# Binder mutations against an asparagus Myb-like protein

The target is a Myb-like domain-containing protein from *Asparagus officinalis*.

Target sequence: MVGSENRKRSSNQCKKRWESLLSDYKKITIWEASNSASAYGPYSSLKPGRRRKLHLPYSFDQQVFCSLDVVIKAQEARIASSATDID

Starting minibinder: SPQTPEEIFRDLTEIFRSDPELFGSRARRRRRLFRRFFRLLDRLDALRATGSSSASVRARIASTRRQIRETLIQLSTIFSETVAEIEAAQ

Predicted complex (target, then binder):
Amino acid sequence: MVGSENRKRSSNQCKKRWESLLSDYKKITIWEASNSASAYGPYSSLKPGRRRKLHLPYSFDQQVFCSLDVVIKAQEARIASSATDID
Amino acid sequence: SPQTPEEIFRDLTEIFRSDPELFGSRARRRRRLFRRFFRLLDRLDALRATGSSSASVRARIASTRRQIRETLIQLSTIFSETVAEIEAAQ
């Protein structure tokens, strides 16, 4: 029920952190697909002040983003392949 | 309709939240991997917050990033196995 200071995250804390992490990931991917990214460059090249003005996450670790992106895109591809079998 | 990435990772989170200790080994493994993933993120945040560029800190950061990647791959594998089992049962 209760986590300690050193702590094991509760399932609710993990859920909230996961939702926040995924929300930040989505903001970055949507922005990088936009016409604005072609003008300003990728998220990783933006300074934090610019990120704030563009309503992007302040500091998303680039290597964590890349790792998450690989996993999410692999799952999207698997789902798309399964959906093709519906016909 | 196909599941979005959000729906996939929400399903993984719900399995973590709703899976008491009495249920299958796959569900327990998913829970442990999610907890490990967030502990590693906390460790990475703390290492980066030191502001140190020493070789020791850089090595710990690199190691933590590798462990995060490995943990995410393991979570993705468990999810893919679950989907395949559901599809096979159809």

Every structure and binding outcome here comes from computation, with nothing measured experimentally.

## Binder helices 2 and 3

Step 1. The starting binder is the first template, meaning the best design so far. Its L72, in helix 3, packs against target S67 and L68. Is L72I predicted to be favourable or unfavourable for binding?

Result: Unfavourable. No reliable pose emerges. Isoleucine branches closer to the backbone and may fit this spot less well.

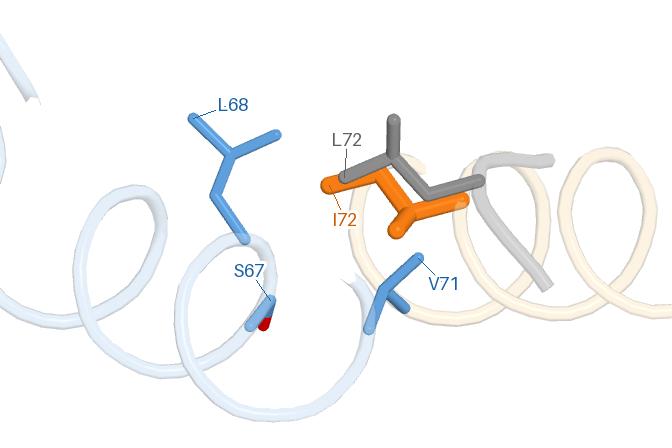
L72I beside target S67, L68 and V71, with the old side chain gray, the new one orange and target residues blue. The close-ups each come from a single predicted structure, whose polar contacts are dashed; the discussion ignores those that don't recur across predictions.

Step 2. Binder F34, in helix 2, rests on target W18. Does F34V+L72I compromise predicted binding relative to the template?

Result: Yes, and the pose is again uncertain. Valine may be too short to reach the tryptophan, but L72I already hurts alone, so F34V's share is unclear.

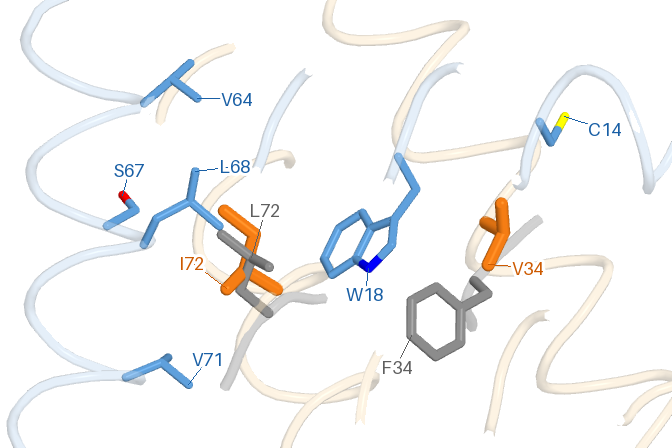
F34V+L72I with target C14, W18, S67 and L68.

Step 3. Binder F38, in helix 2, nestles among target R9, C14, R17 and W18. What does F38Y do to predicted affinity?

Result: It reduces it sharply, leaving no dependable pose. The added hydroxyl probably lacks room or a hydrogen-bonding partner.

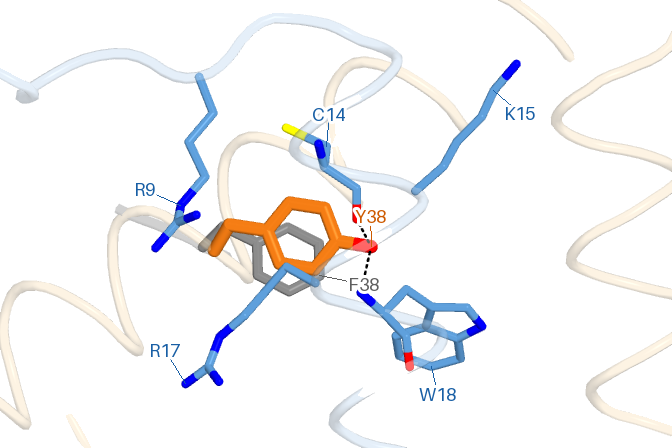
F38Y among target R9, C14, R17 and W18.

Step 4. Binder R31, in helix 2, has no lasting target contact. True or false: R31L weakens predicted binding.

Result: False; it becomes much stronger, and R31L enters the template. L31 packs against target S11 and C14, while binder R35 gains contact with target K8 and binder D45 loses its salt bridge to target R17. Leucine likely helps by adding nonpolar packing and removing a positive charge near a basic stretch of the target.

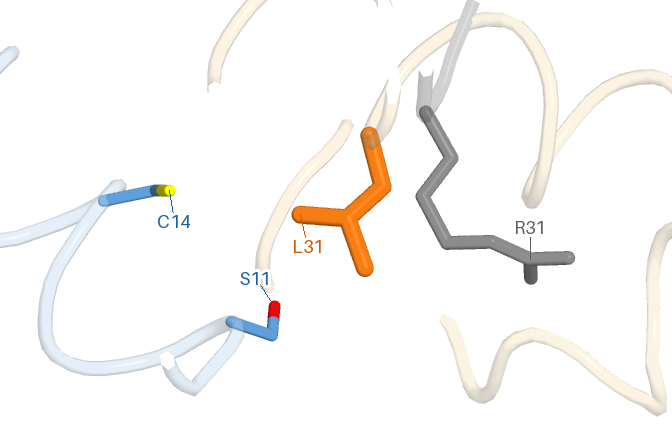
R31L next to target S11 and C14.

## Around target W18 and D61

Step 5. Binder F34 touches target W18, while binder R48, in helix 2, hydrogen-bonds to target S59 and forms a salt bridge with D61. Does F34L+R48E make a weaker binder in the model?

Result: Yes, far weaker. L34 touches target C14 and W18, but E48 puts a negative charge beside target D61, and binder R35 loses its hold on target K8 and R9. Repulsion is a plausible cause, though the mutations are not separated.

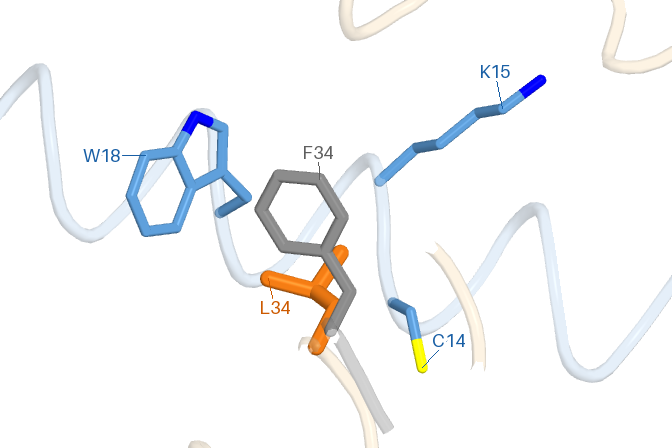
F34L near target C14, K15 and W18.

Step 6. Binder R48 pairs with target D61, and binder F79, in helix 3, leans on target W18. Statement: R48M+F79S would impair predicted recognition. True?

Result: Not true; recognition stays about steady, and the template is kept. M48 makes no persistent contact, and S79 only grazes target Q75. Both original side chains seem dispensable here, suggesting that the missing salt bridge alone does not explain step 5.

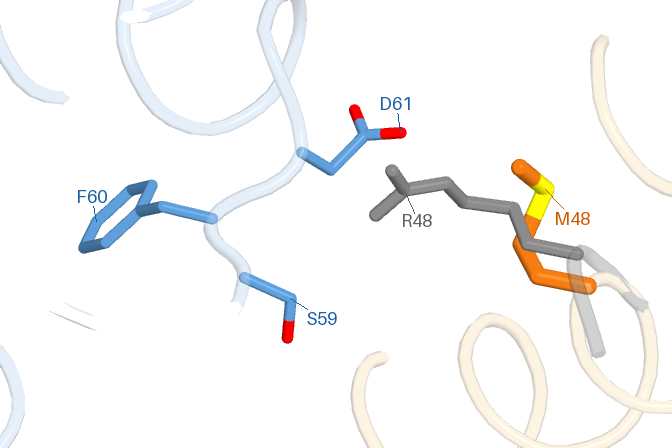
R48M near target S59, F60 and D61.

## Along the target's K26 and S67 helices

Step 7. Binder E6, in helix 1, forms a salt bridge with target K26, and binder L72 meets target S67 and L68. Is E6S+L72M favourable or unfavourable for modelled binding?

Result: Strongly unfavourable. S6 hydrogen-bonds to K26 and M72 additionally reaches target V71, but binder R69 and S76 lose contact with target S67 and R78, respectively. The lost charge pair or methionine's different shape could be responsible.

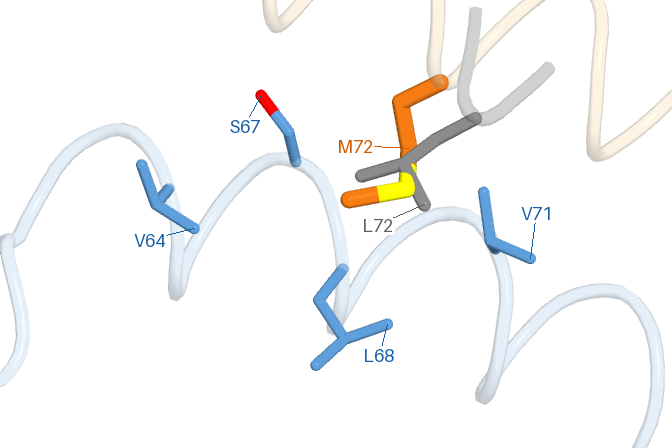
L72M with target V64, S67, L68 and V71.

Step 8. Binder R69, in helix 3, lies against target S67. Does R69K compromise predicted binding?

Result: No, it roughly matches the template, which stays. K69 still touches S67, although binder F9 and T13 lose contact with target I72 and K15. Either long, basic side chain apparently serves.

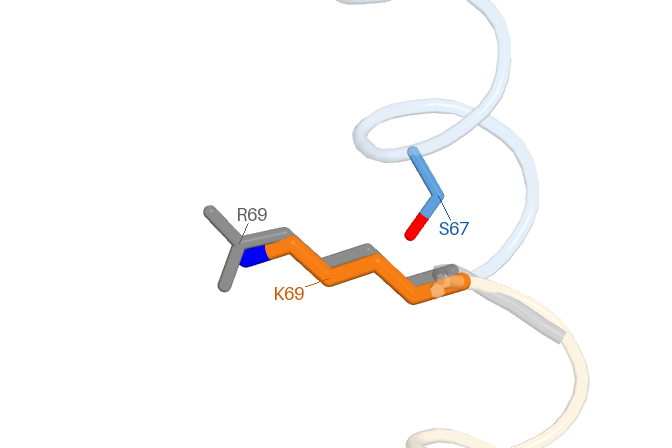
R69K beside target S67.

## The face of binder helix 2

Step 9. Binder F38 contacts target C14, R17 and W18, and binder L44 contacts target D61. What does F38M+L44R do to computed affinity?

Result: It lowers it greatly, with no trustworthy pose. Losing the flat ring may loosen the packing, but the arginine could also be responsible.

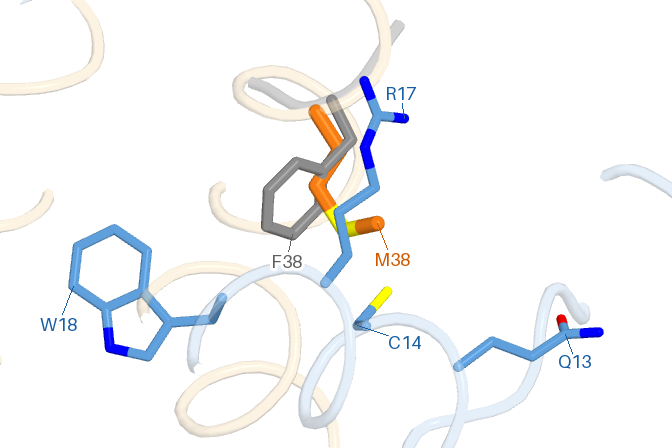
F38M overlaid on the template's pose, with target C14, R17 and W18.

Step 10. Binder D42 forms salt bridges with target R9 and R17. True or false: D42Y weakens predicted binding.

Result: True, by a wide margin. Y42 finds no stable partner, and binder R35 and T13 also lose contacts. The two target arginines probably need the negative charge that tyrosine lacks.

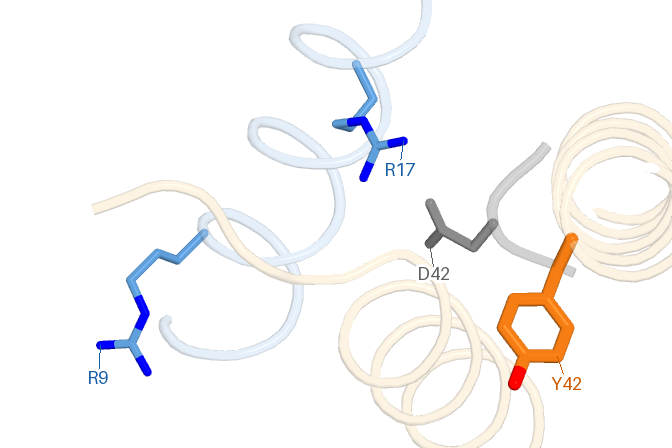
D42Y near target R9 and R17.

Step 11. Binder R35 touches target K8 and hydrogen-bonds to the backbone of R9, while binder L41 packs against target V64. Does R35Y+L41V give a weaker binder in the model?

Result: Yes, much weaker, and the pose is unresolved. Tyrosine may miss the backbone hydrogen bond, or valine may fall short of V64.

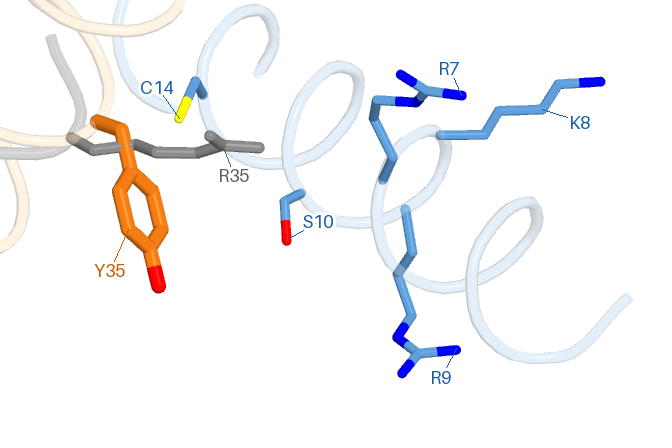
R35Y with target K8, R9, S10 and C14.

## The binder's N-terminal loop and helix contacts

Step 12. Binder Q3, in the N-terminal loop, touches target I79. Statement: Q3L would impair predicted recognition. True?

Result: Not true; it barely shifts, and the template stands. L3 also touches I79, while binder F79 gains target Q75 and binder T13 loses target K15. Extra hydrophobicity seems to add little at this position.

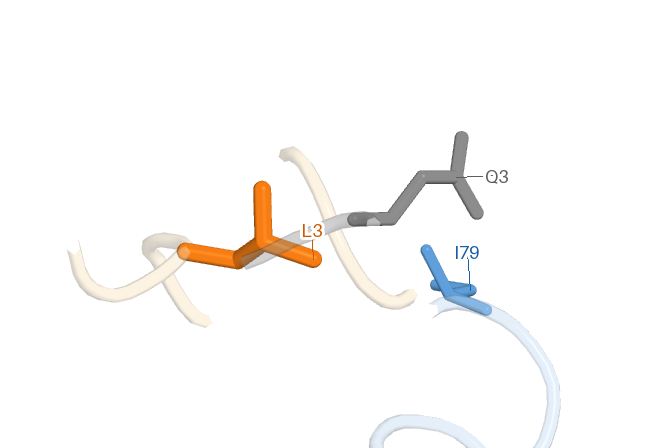
Q3L beside target I79, with the old binder overlaid on the new pose.

Step 13. Binder P2 has no regular target contact, and binder L41 sits against target V64. Is P2V+L41S predicted to be favourable or unfavourable?

Result: Very unfavourable. V2 merely brushes target A83, and S41 leaves V64 and scarcely reaches target R17. Lost hydrophobic packing at 41 is the likelier cause, though P2V is untested alone.

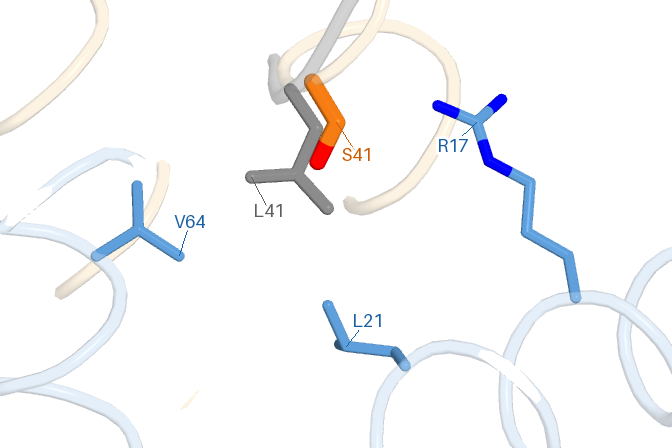
L41S with target R17, L21 and V64.

Step 14. Binder Q3 contacts target I79, while binder V83, in helix 3, has no consistent partner. Does Q3H+V83L compromise predicted binding?

Result: No, it is an improvement, and both mutations join R31L in the template. H3 keeps the I79 contact, and L83 lightly touches target Q75. Binder T13 moves from target K15 to W18, binder F79 gains target V71, and binder E87 hydrogen-bonds to target S82. The interface may settle more snugly, but neither mutation can be credited alone.

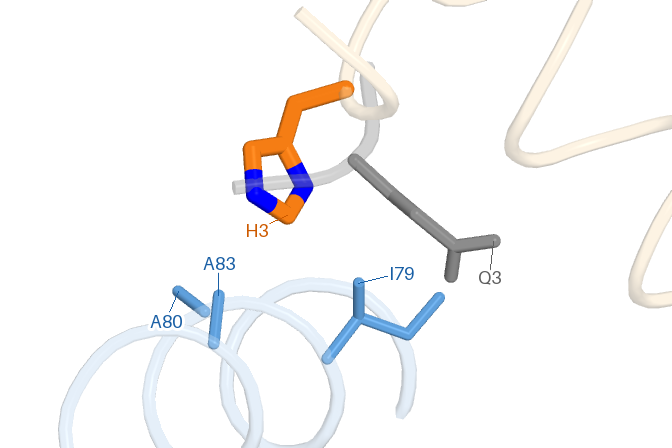
Q3H near target I79, A80 and A83.

## Facing target R17, D61 and V64

Step 15. Binder L41 packs against target V64, and binder R48 engages target S59 and D61. What does L41H+R48S do to predicted affinity?

Result: It falls steeply. H41 trades V64 for a hydrogen bond to target R17, S48 makes no lasting contact, and the new contacts of binder F79 and E87 disappear. Since step 6 tolerates losing R48, the polar residue at 41 is the stronger suspect.

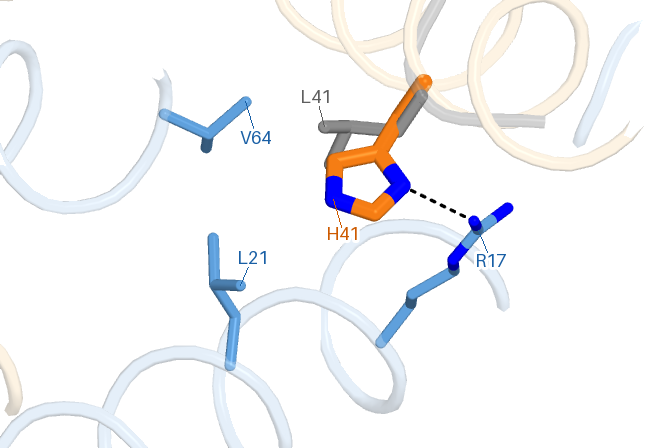
L41H with target R17, L21 and V64.

Step 16. Binder F23, in a loop, has no settled target contact, while binder F38 touches target C14, R17 and W18. True or false: F23Y+F38L weakens modelled binding.

Result: True. Y23 remains unengaged, and L38 touches target R9, C14 and R17 but not W18. Binder F9 shifts from target L22, Y25 and K26 onto W18. Leucine may fill the site less well than phenylalanine, although F23Y could contribute.

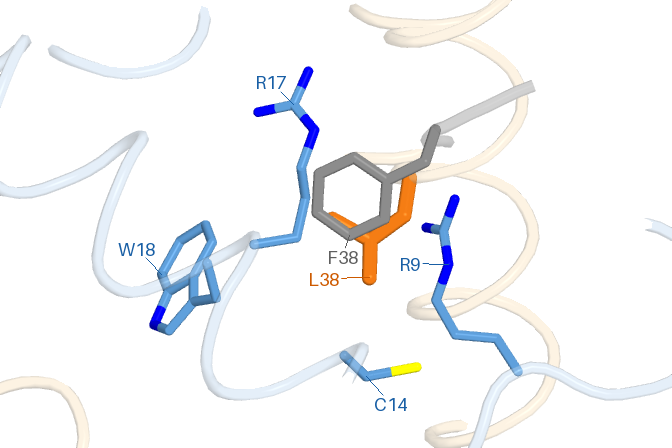
F38L among target R9, C14, R17 and W18.

Step 17. Binder R35 now only skims target S10 and C14, and binder R69 touches target S67. Does R35L+R69Q make a weaker binder in the prediction?

Result: Yes, far weaker. L35 packs against C14 and Q69 keeps S67, but the pose shifts, separating binder E6 from target K26 and binder F9 from Y25 and K26. The local contacts do not explain this shift.

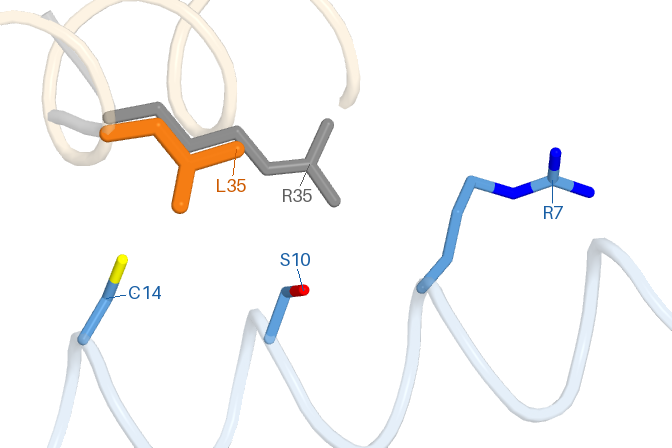
R35L near target R7, S10 and C14.

Step 18. Binder R65, in helix 3, forms a salt bridge with target D61 and touches Q63. Statement: R65K would impair predicted recognition. True?

Result: True, severely. K65 retains both partners, but binder R48 loses its hydrogen bond to target S59, and binder T13 leaves target W18. Arginine's broader charged group may organize this region better, though the contacts hardly explain so large a loss.

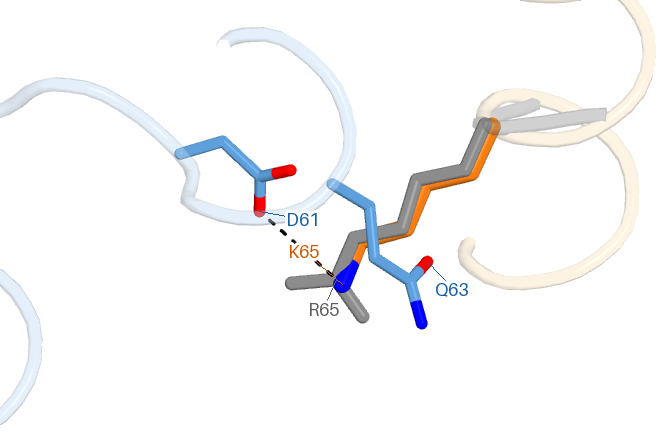
R65K beside target D61 and Q63.

## What this target wants

The best design carries Q3H+R31L+V83L. It is predicted to bind far better than the starting design, with a confidently modelled interface.

Final sequence: SPHTPEEIFRDLTEIFRSDPELFGSRARRRLRLFRRFFRLLDRLDALRATGSSSASVRARIASTRRQIRETLIQLSTIFSETLAEIEAAQ

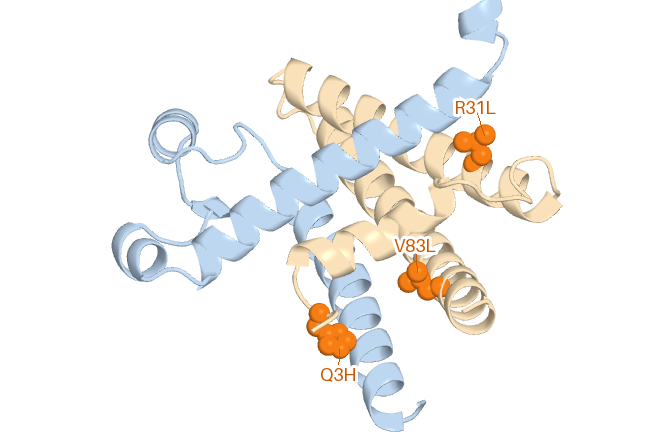
The final complex, with the target pale blue, the binder pale orange and side chains that differ from the start as orange spheres.

The predictions favor nonpolar packing around target S11, C14 and W18, with leucine at binder position 31 and phenylalanine at 38. Binder F16, F34 and F37 also surround W18, although none is tested alone. Leucine suits binder 72, against target S67 and L68, and probably 41, against target V64. H3 and L83 help as a pair.

The favored charges are an acid at binder 42, facing target R17, and arginine specifically at 65, facing target D61. Binder E6, which pairs with target K26, and binder R35 are worth keeping, though the evidence comes only from paired mutations. Binder positions 3, 48, 69 and 79 tolerate some substitutions.

The predictions argue against tyrosine at binder 38 or 42, isoleucine at 72 and lysine at 65. More tentatively, they also argue against small or polar residues at 41 and a negative charge beside target D61.